Side-chain replacements in a minibinder against a YpoC-like protein

An exposed tyrosine, with a cluster of binder side chains gathered against it, distinguishes this site on a YpoC-like domain-containing protein from Bacillaceae. All structures and binding changes described here come from computation, not measurement.

Target sequence: MSKYDVLKFCYDKLKLDEIKVWDVRLLEEGFPYDELGYGYEPWRNFASIQAELWREWAAIAELAEEKLANRQTKELKQDMQKGIILFLSILFWSNKKSVQLDNLLGEIQSLAHKPVNADERIGYILNRPNTYPAYMQLKSLMEEQKKMVAKLIALKKL

Starting binder, 84 residues: GITRTIYEAFRDLPEDDQEDMLDFFRWASRVEAGYSERQADEAAEALRRGDLPRLAEFLGGFSEAFVQSFAQQLVFLRAMWAAA

This is the structural model for those sequences.
Amino acid sequence: MSKYDVLKFCYDKLKLDEIKVWDVRLLEEGFPYDELGYGYEPWRNFASIQAELWREWAAIAELAEEKLANRQTKELKQDMQKGIILFLSILFWSNKKSVQLDNLLGEIQSLAHKPVNADERIGYILNRPNTYPAYMQLKSLMEEQKKMVAKLIALKKL
Amino acid sequence: GITRTIYEAFRDLPEDDQEDMLDFFRWASRVEAGYSERQADEAAEALRRGDLPRLAEFLGGFSEAFVQSFAQQLVFLRAMWAAA
Repeated sequence: MSKYDVLKFCYDKLKLDEIKVWDVRLLEEGFPYDELGYGYEPWRNFASIQAELWREWAAIAELAEEKLANRQTKELKQDMQKGIILFLSILFWSNKKSVQLDNLLGEIQSLAHKPVNADERIGYILNRPNTYPAYMQLKSLMEEQKKMVAKLIALKKL
Repeated sequence: GITRTIYEAFRDLPEDDQEDMLDFFRWASRVEAGYSERQADEAAEALRRGDLPRLAEFLGGFSEAFVQSFAQQLVFLRAMWAAA
């Protein structure tokens, strides 16, 4: 089963008629706001929630780096899943778009505000997610997008 | 220099970590350095066998930032193994 199939299965199990409330914990296993497309729309309110998303990444990264320091690379699966979901949410929402999983790499390539080679780097991560280089790529992508978001906010474009 | 640092840190890794870093280096050779698939395979092989002159030539196709980051990743992994 591909990672896309797993994410789709998880969304199909969520019985979300309407999500009007922001709660970052709903991002742990999927893209519930983006799948429904109505209710609370984080892509229209990104500046108000972005600090919370960076704190969530810091928590994920702390756990992942602890596991790496203990040579528990095979234990990274859930951290990488949470981190990938979080990064894709940040990436698309900071471009004022909901997450687009169909043709994901093509959609990333078309985004105006993204890390260099973001589509290829995400492709690398998704193909080999439980490795030290995959974690380091995800960390770099997060840092680069954080700087991009800070610039966009300073320029009043978010 | 940096080429020797990269090889020596890589050499000291367990086989599984070596293969992960070779796979990453092959991918980066294509994406970051713009090398052909054949050139990326040769770059990875130069790292694997410790062909420092050839490795240095391939590293020249990358940005300084990439080369420093790659060296730091290898040194970090080696340091984690040494601490065990």

That tyrosine is the target's Tyr132, met by binder helix 5. Binder helix 2 covers the target's Tyr124, Pro133, Gln137 and nearby charged residues. Each candidate carries one or two replacements in the binder and is compared with the template, the best design so far.

Candidate 1. The replacement p.Phe24Ile changes a helix 2 ring that rests against the target's Tyr124, Pro133 and Gln137. Predicted affinity is far lower than the template's, and no reliable bound arrangement emerges. A shorter, branched side chain probably cannot fill the space of the flat ring.

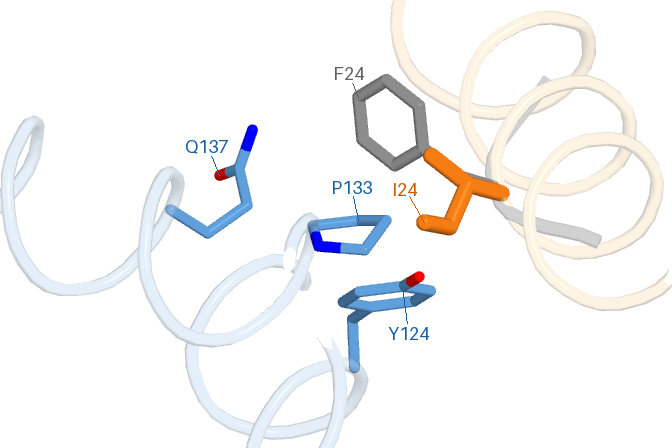
Close-up of p.Phe24Ile laid onto the template's pose near target Tyr124, Pro133 and Gln137, with the old side chain gray, the new one orange and target residues blue. Throughout, dashed lines are the polar contacts of just the one model drawn; the text follows the consensus of the predictions, so the two can differ.

Candidate 2. In p.Met21Leu, the original helix 2 methionine lies against target Pro133. The variant looks level with the template in predicted binding and is not retained. Leucine only grazes Pro133, which binder Asp20 now contacts, and helix 5 loses some contacts with target Tyr132 and Arg71. The exact fit of methionine seems dispensable.

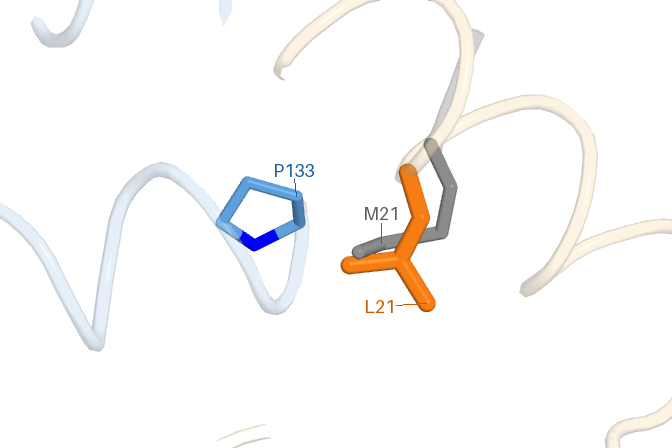
Close-up of p.Met21Leu beside target Pro133.

Candidate 3. The pair p.Gln73Glu and p.Met80Phe alters helix 5, where Gln73 contacts target Tyr132 and Met136, and Met80 touches target Ala69 and forms a backbone hydrogen bond with target Arg71. Incorporating both is predicted to reduce affinity sharply, leaving no trustworthy pose. Either a charge beside nonpolar groups or a rigid ring replacing a flexible chain could be responsible.

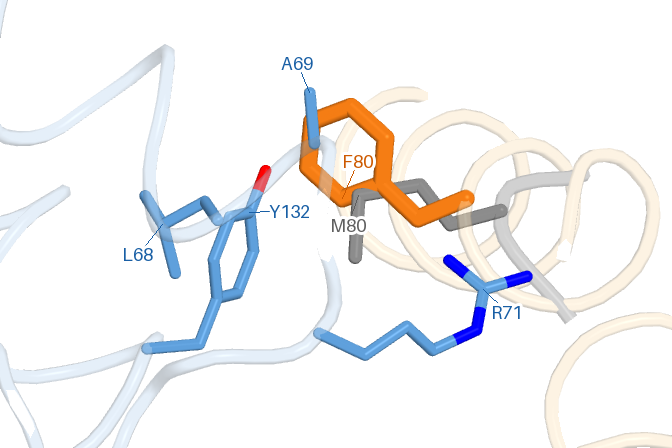
Close-up of p.Met80Phe with target Leu68, Ala69, Arg71 and Tyr132.

Candidate 4. Here p.Phe24Asn removes the ring facing target Tyr124, Pro133 and Gln137, while p.Leu77Trp enlarges a helix 5 residue touching target Tyr132. Computed affinity is much lower, and the binder's placement is uncertain. Losing the ring is a plausible cause, as in candidate 1, although tryptophan may also crowd the interface.

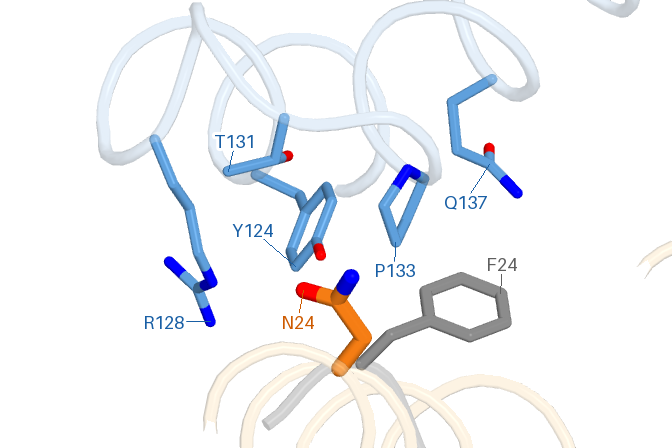
Close-up of p.Phe24Asn laid onto the template's pose, with target Tyr124, Arg128, Thr131, Pro133 and Gln137.

Candidate 5. The replacements are p.Val31Asp, at a helix 2 contact with target Asn117 and Glu120, and p.Ala84Gln, at a terminal residue that brushes target Arg71. The prediction marks a large step backward, with no dependable complex. Aspartate would place negative charge near Glu120, making repulsion likely, but neither replacement is tested alone.

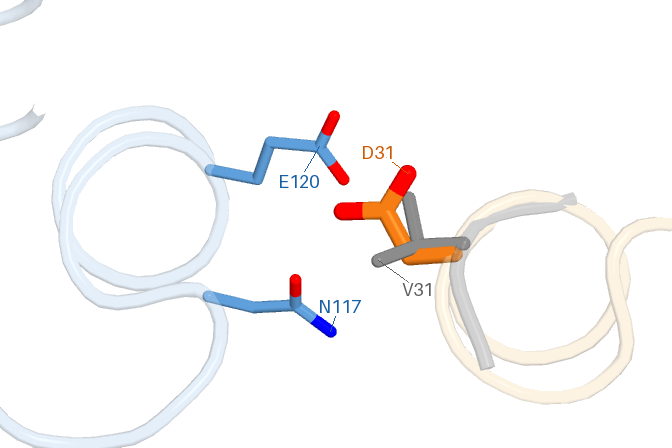
Close-up of p.Val31Asp laid onto the template's pose, with target Asn117 and Glu120.

Candidate 6. This candidate combines p.Glu32Lys, at a helix 2 residue just reaching target Asn117, with p.Gln73Leu, at the contact with target Tyr132 and Met136. Together they are expected to weaken binding greatly, and the model settles on no convincing pose. Lysine may be repelled by the nearby target Arg121, or leucine may fit poorly in glutamine's place.

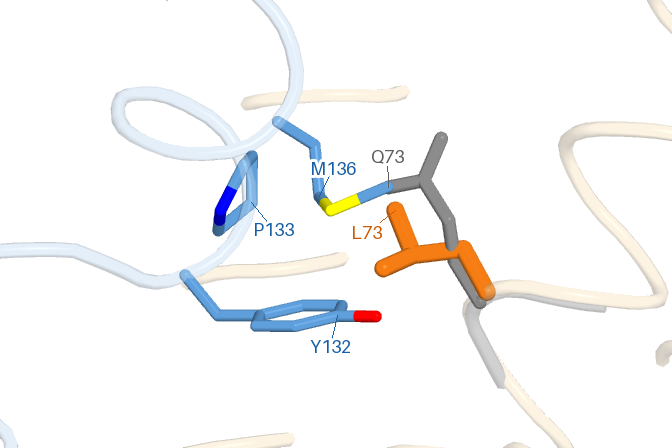
Close-up of p.Gln73Leu laid onto the template's pose, with target Tyr132, Pro133 and Met136.

Candidate 7. The replacement p.Glu32Tyr acts alone on the glutamate that skims target Asn117. Predicted affinity is higher, and this candidate becomes the template. Tyr32 forms hydrogen bonds with target Arg121 and Gln137. Its ring apparently carries a hydroxyl to partners that glutamate does not engage, drawing a marginal position into the interface.

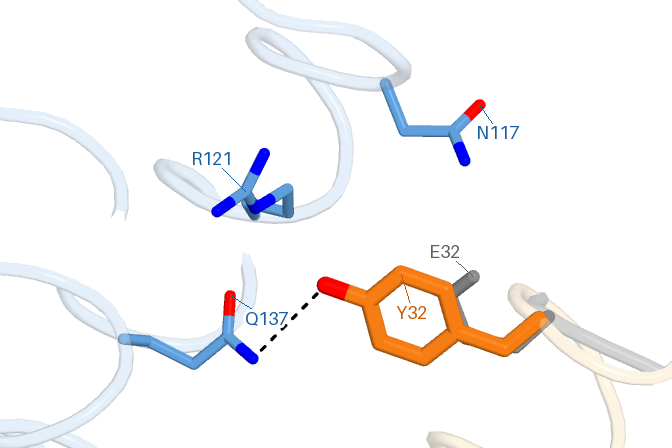
Close-up of p.Glu32Tyr with target Asn117, Arg121 and Gln137.

Candidate 8. In helix 5, p.Ala79Glu changes a residue with no persistent target contact, and p.Trp81Tyr changes a ring lying against target Arg71. The pair looks like a large improvement in modelled binding, and both are carried forward. Tyr81 still meets Arg71, Glu79 finds no steady partner, and binder Asp20 gains contact with target Pro133. The smaller ring may sit better, or the added negative charge may suit this arginine-rich surface, but the contacts do not explain so large a gain.

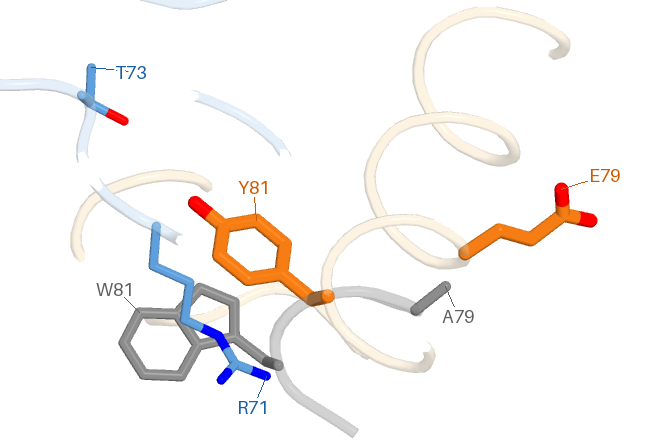
Close-up of p.Trp81Tyr and p.Ala79Glu with target Arg71 and Thr73.

Candidate 9. The replacement p.Phe24Tyr adds a hydroxyl to the ring against target Tyr124, Pro133 and Gln137, and p.Met80Leu changes a residue now touching target Leu68 and Ala69. Incorporating them is predicted to raise affinity, and both enter the template. Tyr24 preserves the ring's contacts and adds a hydrogen bond to Gln137. Leu80 keeps methionine's partners and also meets target Arg71, through packing and a backbone hydrogen bond. Either could account for the gain.

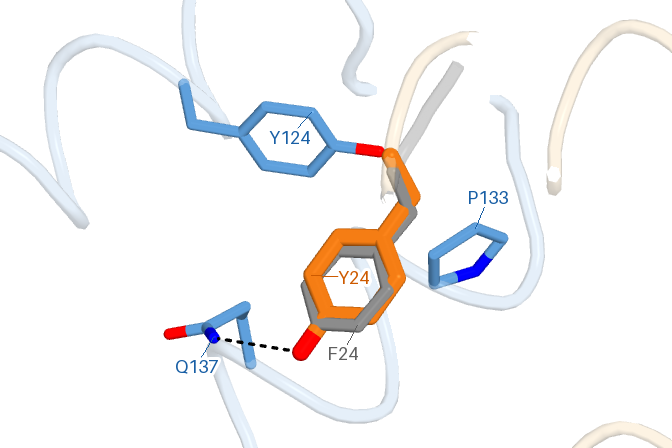
Close-up of p.Phe24Tyr with target Tyr124, Pro133 and Gln137.

Candidate 10. The pair p.Gln73Ile and p.Tyr81Glu replaces the glutamine against target Tyr132 and Met136 and the ring against target Arg71. Computed affinity falls far below the template's. Ile73 retains only Met136, and binder Leu80 loses target Leu68. Glu81 forms a salt bridge with Arg71, but an exposed ion pair may be poor compensation for the lost packing.

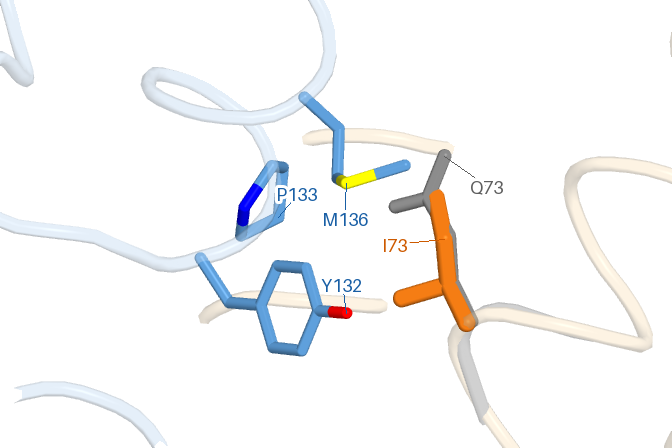
Close-up of p.Gln73Ile with target Tyr132, Pro133 and Met136.

Candidate 11. The replacement p.Gln72Asp affects a helix 5 residue without a lasting target contact. The prediction shows neither clear gain nor clear loss, so the template stands. Asp72 also stays off the target. Elsewhere, binder Asp17 gains a salt bridge with target Lys74 while binder Tyr81 loses target Arg71, shifts that may offset each other.

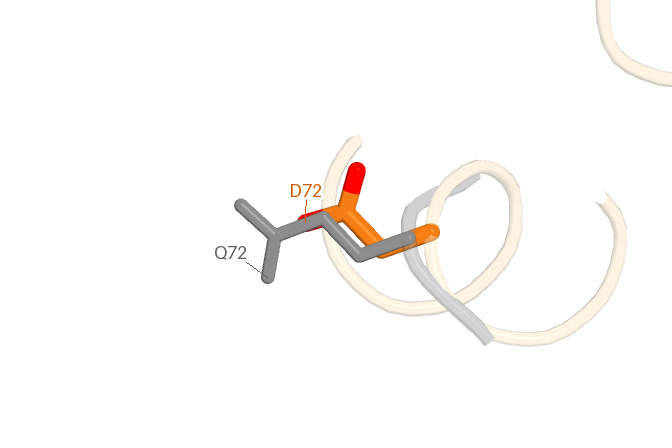
Close-up of p.Gln72Asp, with no target residue near enough to draw.

Candidate 12. In helix 1, p.Asp12Glu lengthens an acidic side chain that has no regular target partner. It is expected to leave affinity essentially unaltered and is not adopted. Glu12 remains unengaged, as suits a conservative change outside the interface. The salt bridge from binder Asp17 to target Lys74 appears again without evident benefit.

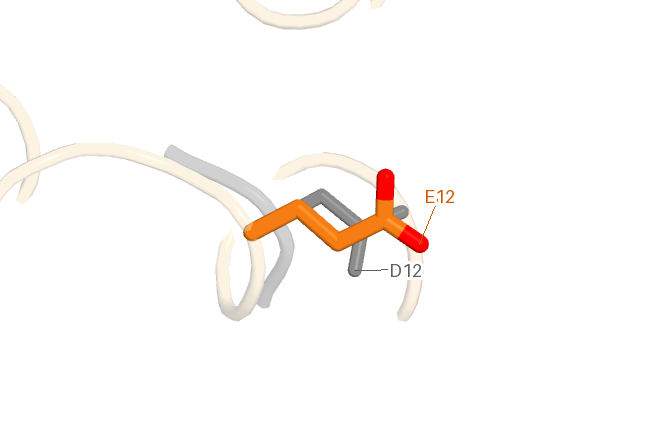
Close-up of p.Asp12Glu, with no target residue in range.

Candidate 13. Also in helix 1, p.Ala9Thr changes an alanine that makes no consistent contact with the target. Predicted affinity is lower. Threonine makes none either, so the contacts offer no explanation. Its branched side chain is generally less suited to helices and may disturb the binder's own fold.

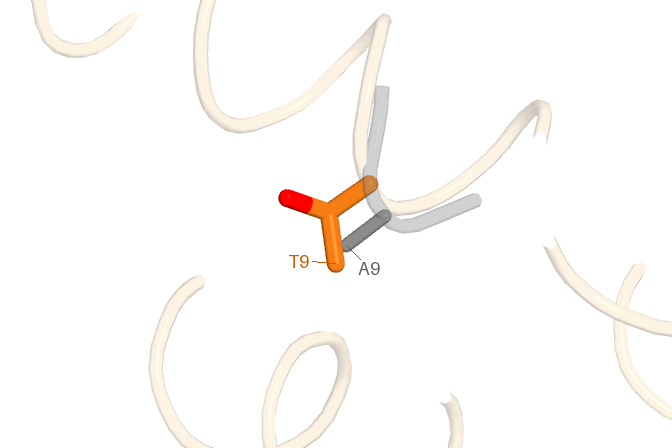
Close-up of p.Ala9Thr, with no target residue close enough to show.

Candidate 14. Here p.Met21Asn changes the contact with target Pro133, and p.Gly60Arg changes a helix 4 residue clear of the target. In modelled binding, this is a step backward. Asn21 scarcely reaches Pro133, and Arg60 has no stable partner. Binder Gln73 gains a backbone hydrogen bond with target Tyr132, but binder Leu80 loses target Leu68 and Arg71. Since leucine at 21 is tolerated with similarly faint contact, asparagine's polarity or the new arginine may be the cause.

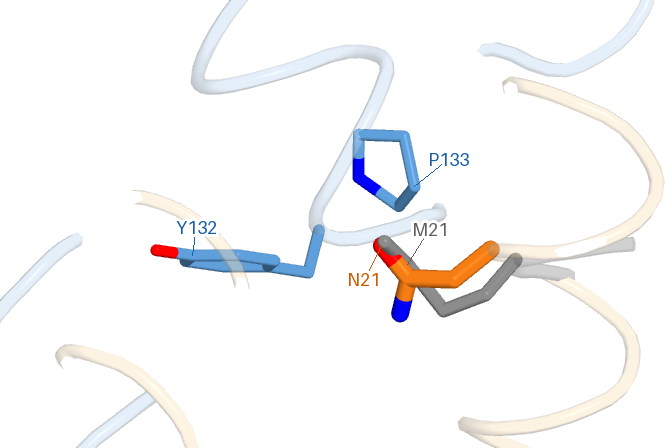
Close-up of p.Met21Asn with target Tyr132 and Pro133.

Candidate 15. The replacements p.Val67Ile and p.Ala82Glu fall at helix 5 positions lacking sustained target contacts. Incorporating them has no clear effect on predicted affinity, and the template is kept. Neither new side chain engages the target, which probably explains the indifference.

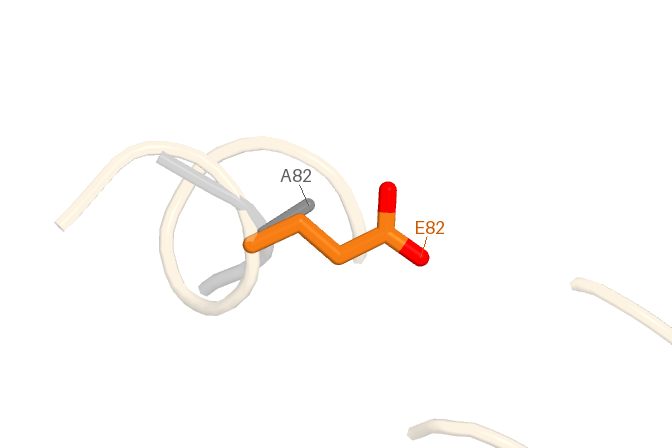
Close-up of p.Ala82Glu, with no target residue nearby to draw.

Candidate 16. The replacement p.Met21Ile alters the contact with target Pro133, while p.Trp27Ala removes a helix 2 ring spanning target Glu120, Arg121, Tyr124 and Gln137. Computed affinity is far lower, and no credible pose is found. A methyl group cannot cover tryptophan's broad footprint, making this the likelier cause, though isoleucine may contribute.

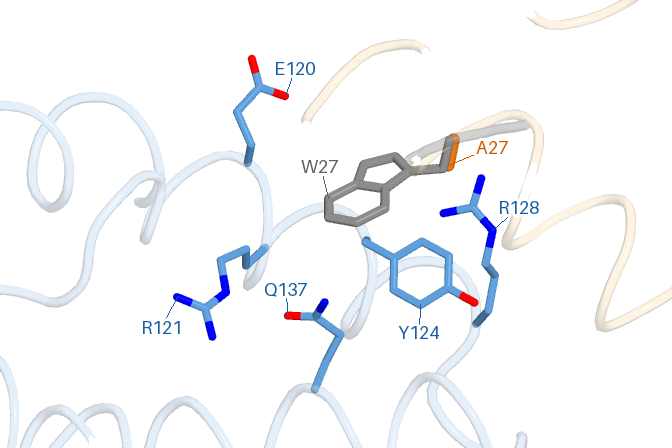
Close-up of p.Trp27Ala laid onto the template's pose, with target Glu120, Arg121, Tyr124, Arg128 and Gln137.

The best design overall is candidate 9, carrying p.Phe24Tyr, p.Glu32Tyr, p.Ala79Glu, p.Met80Leu and p.Trp81Tyr. It is predicted to bind far better than the starting binder, and its interface is modelled with confidence.

Final binder: GITRTIYEAFRDLPEDDQEDMLDYFRWASRVYAGYSERQADEAAEALRRGDLPRLAEFLGGFSEAFVQSFAQQLVFLRELYAAA

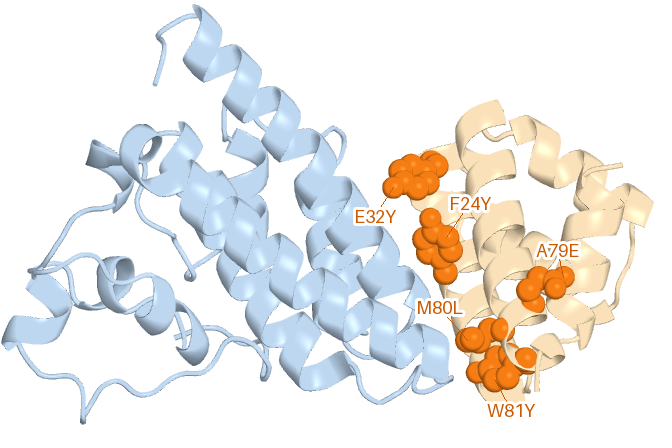
The final complex, with the target pale blue, the binder pale orange and side chains that differ from the start shown as orange spheres.

The predictions favor aromatic side chains on binder helix 2. Tyr24 and Trp27 cover the surface around target Tyr124, while Tyr24 and Tyr32 hydrogen-bond to target Gln137, and Tyr32 also to target Arg121. Of these, only the benefit of Tyr32 is isolated. Methionine or leucine suits binder position 21, and valine sits at 31. At the edge, binder Asp20 and Asp23 pair with target Lys74 and Arg128.

On binder helix 5, the predictions favor keeping Gln73, Phe76 and Leu77 around target Tyr132, with Leu80 and Tyr81 against target Arg71. Glu79 accompanies the largest gain but has no demonstrated role.

The predictions disfavor losing the ring at binder position 24 and placing threonine at 9. Replacing Gln73, shrinking Trp27 and introducing acid at 31 or 81 also appear best avoided, although each occurs only alongside another replacement.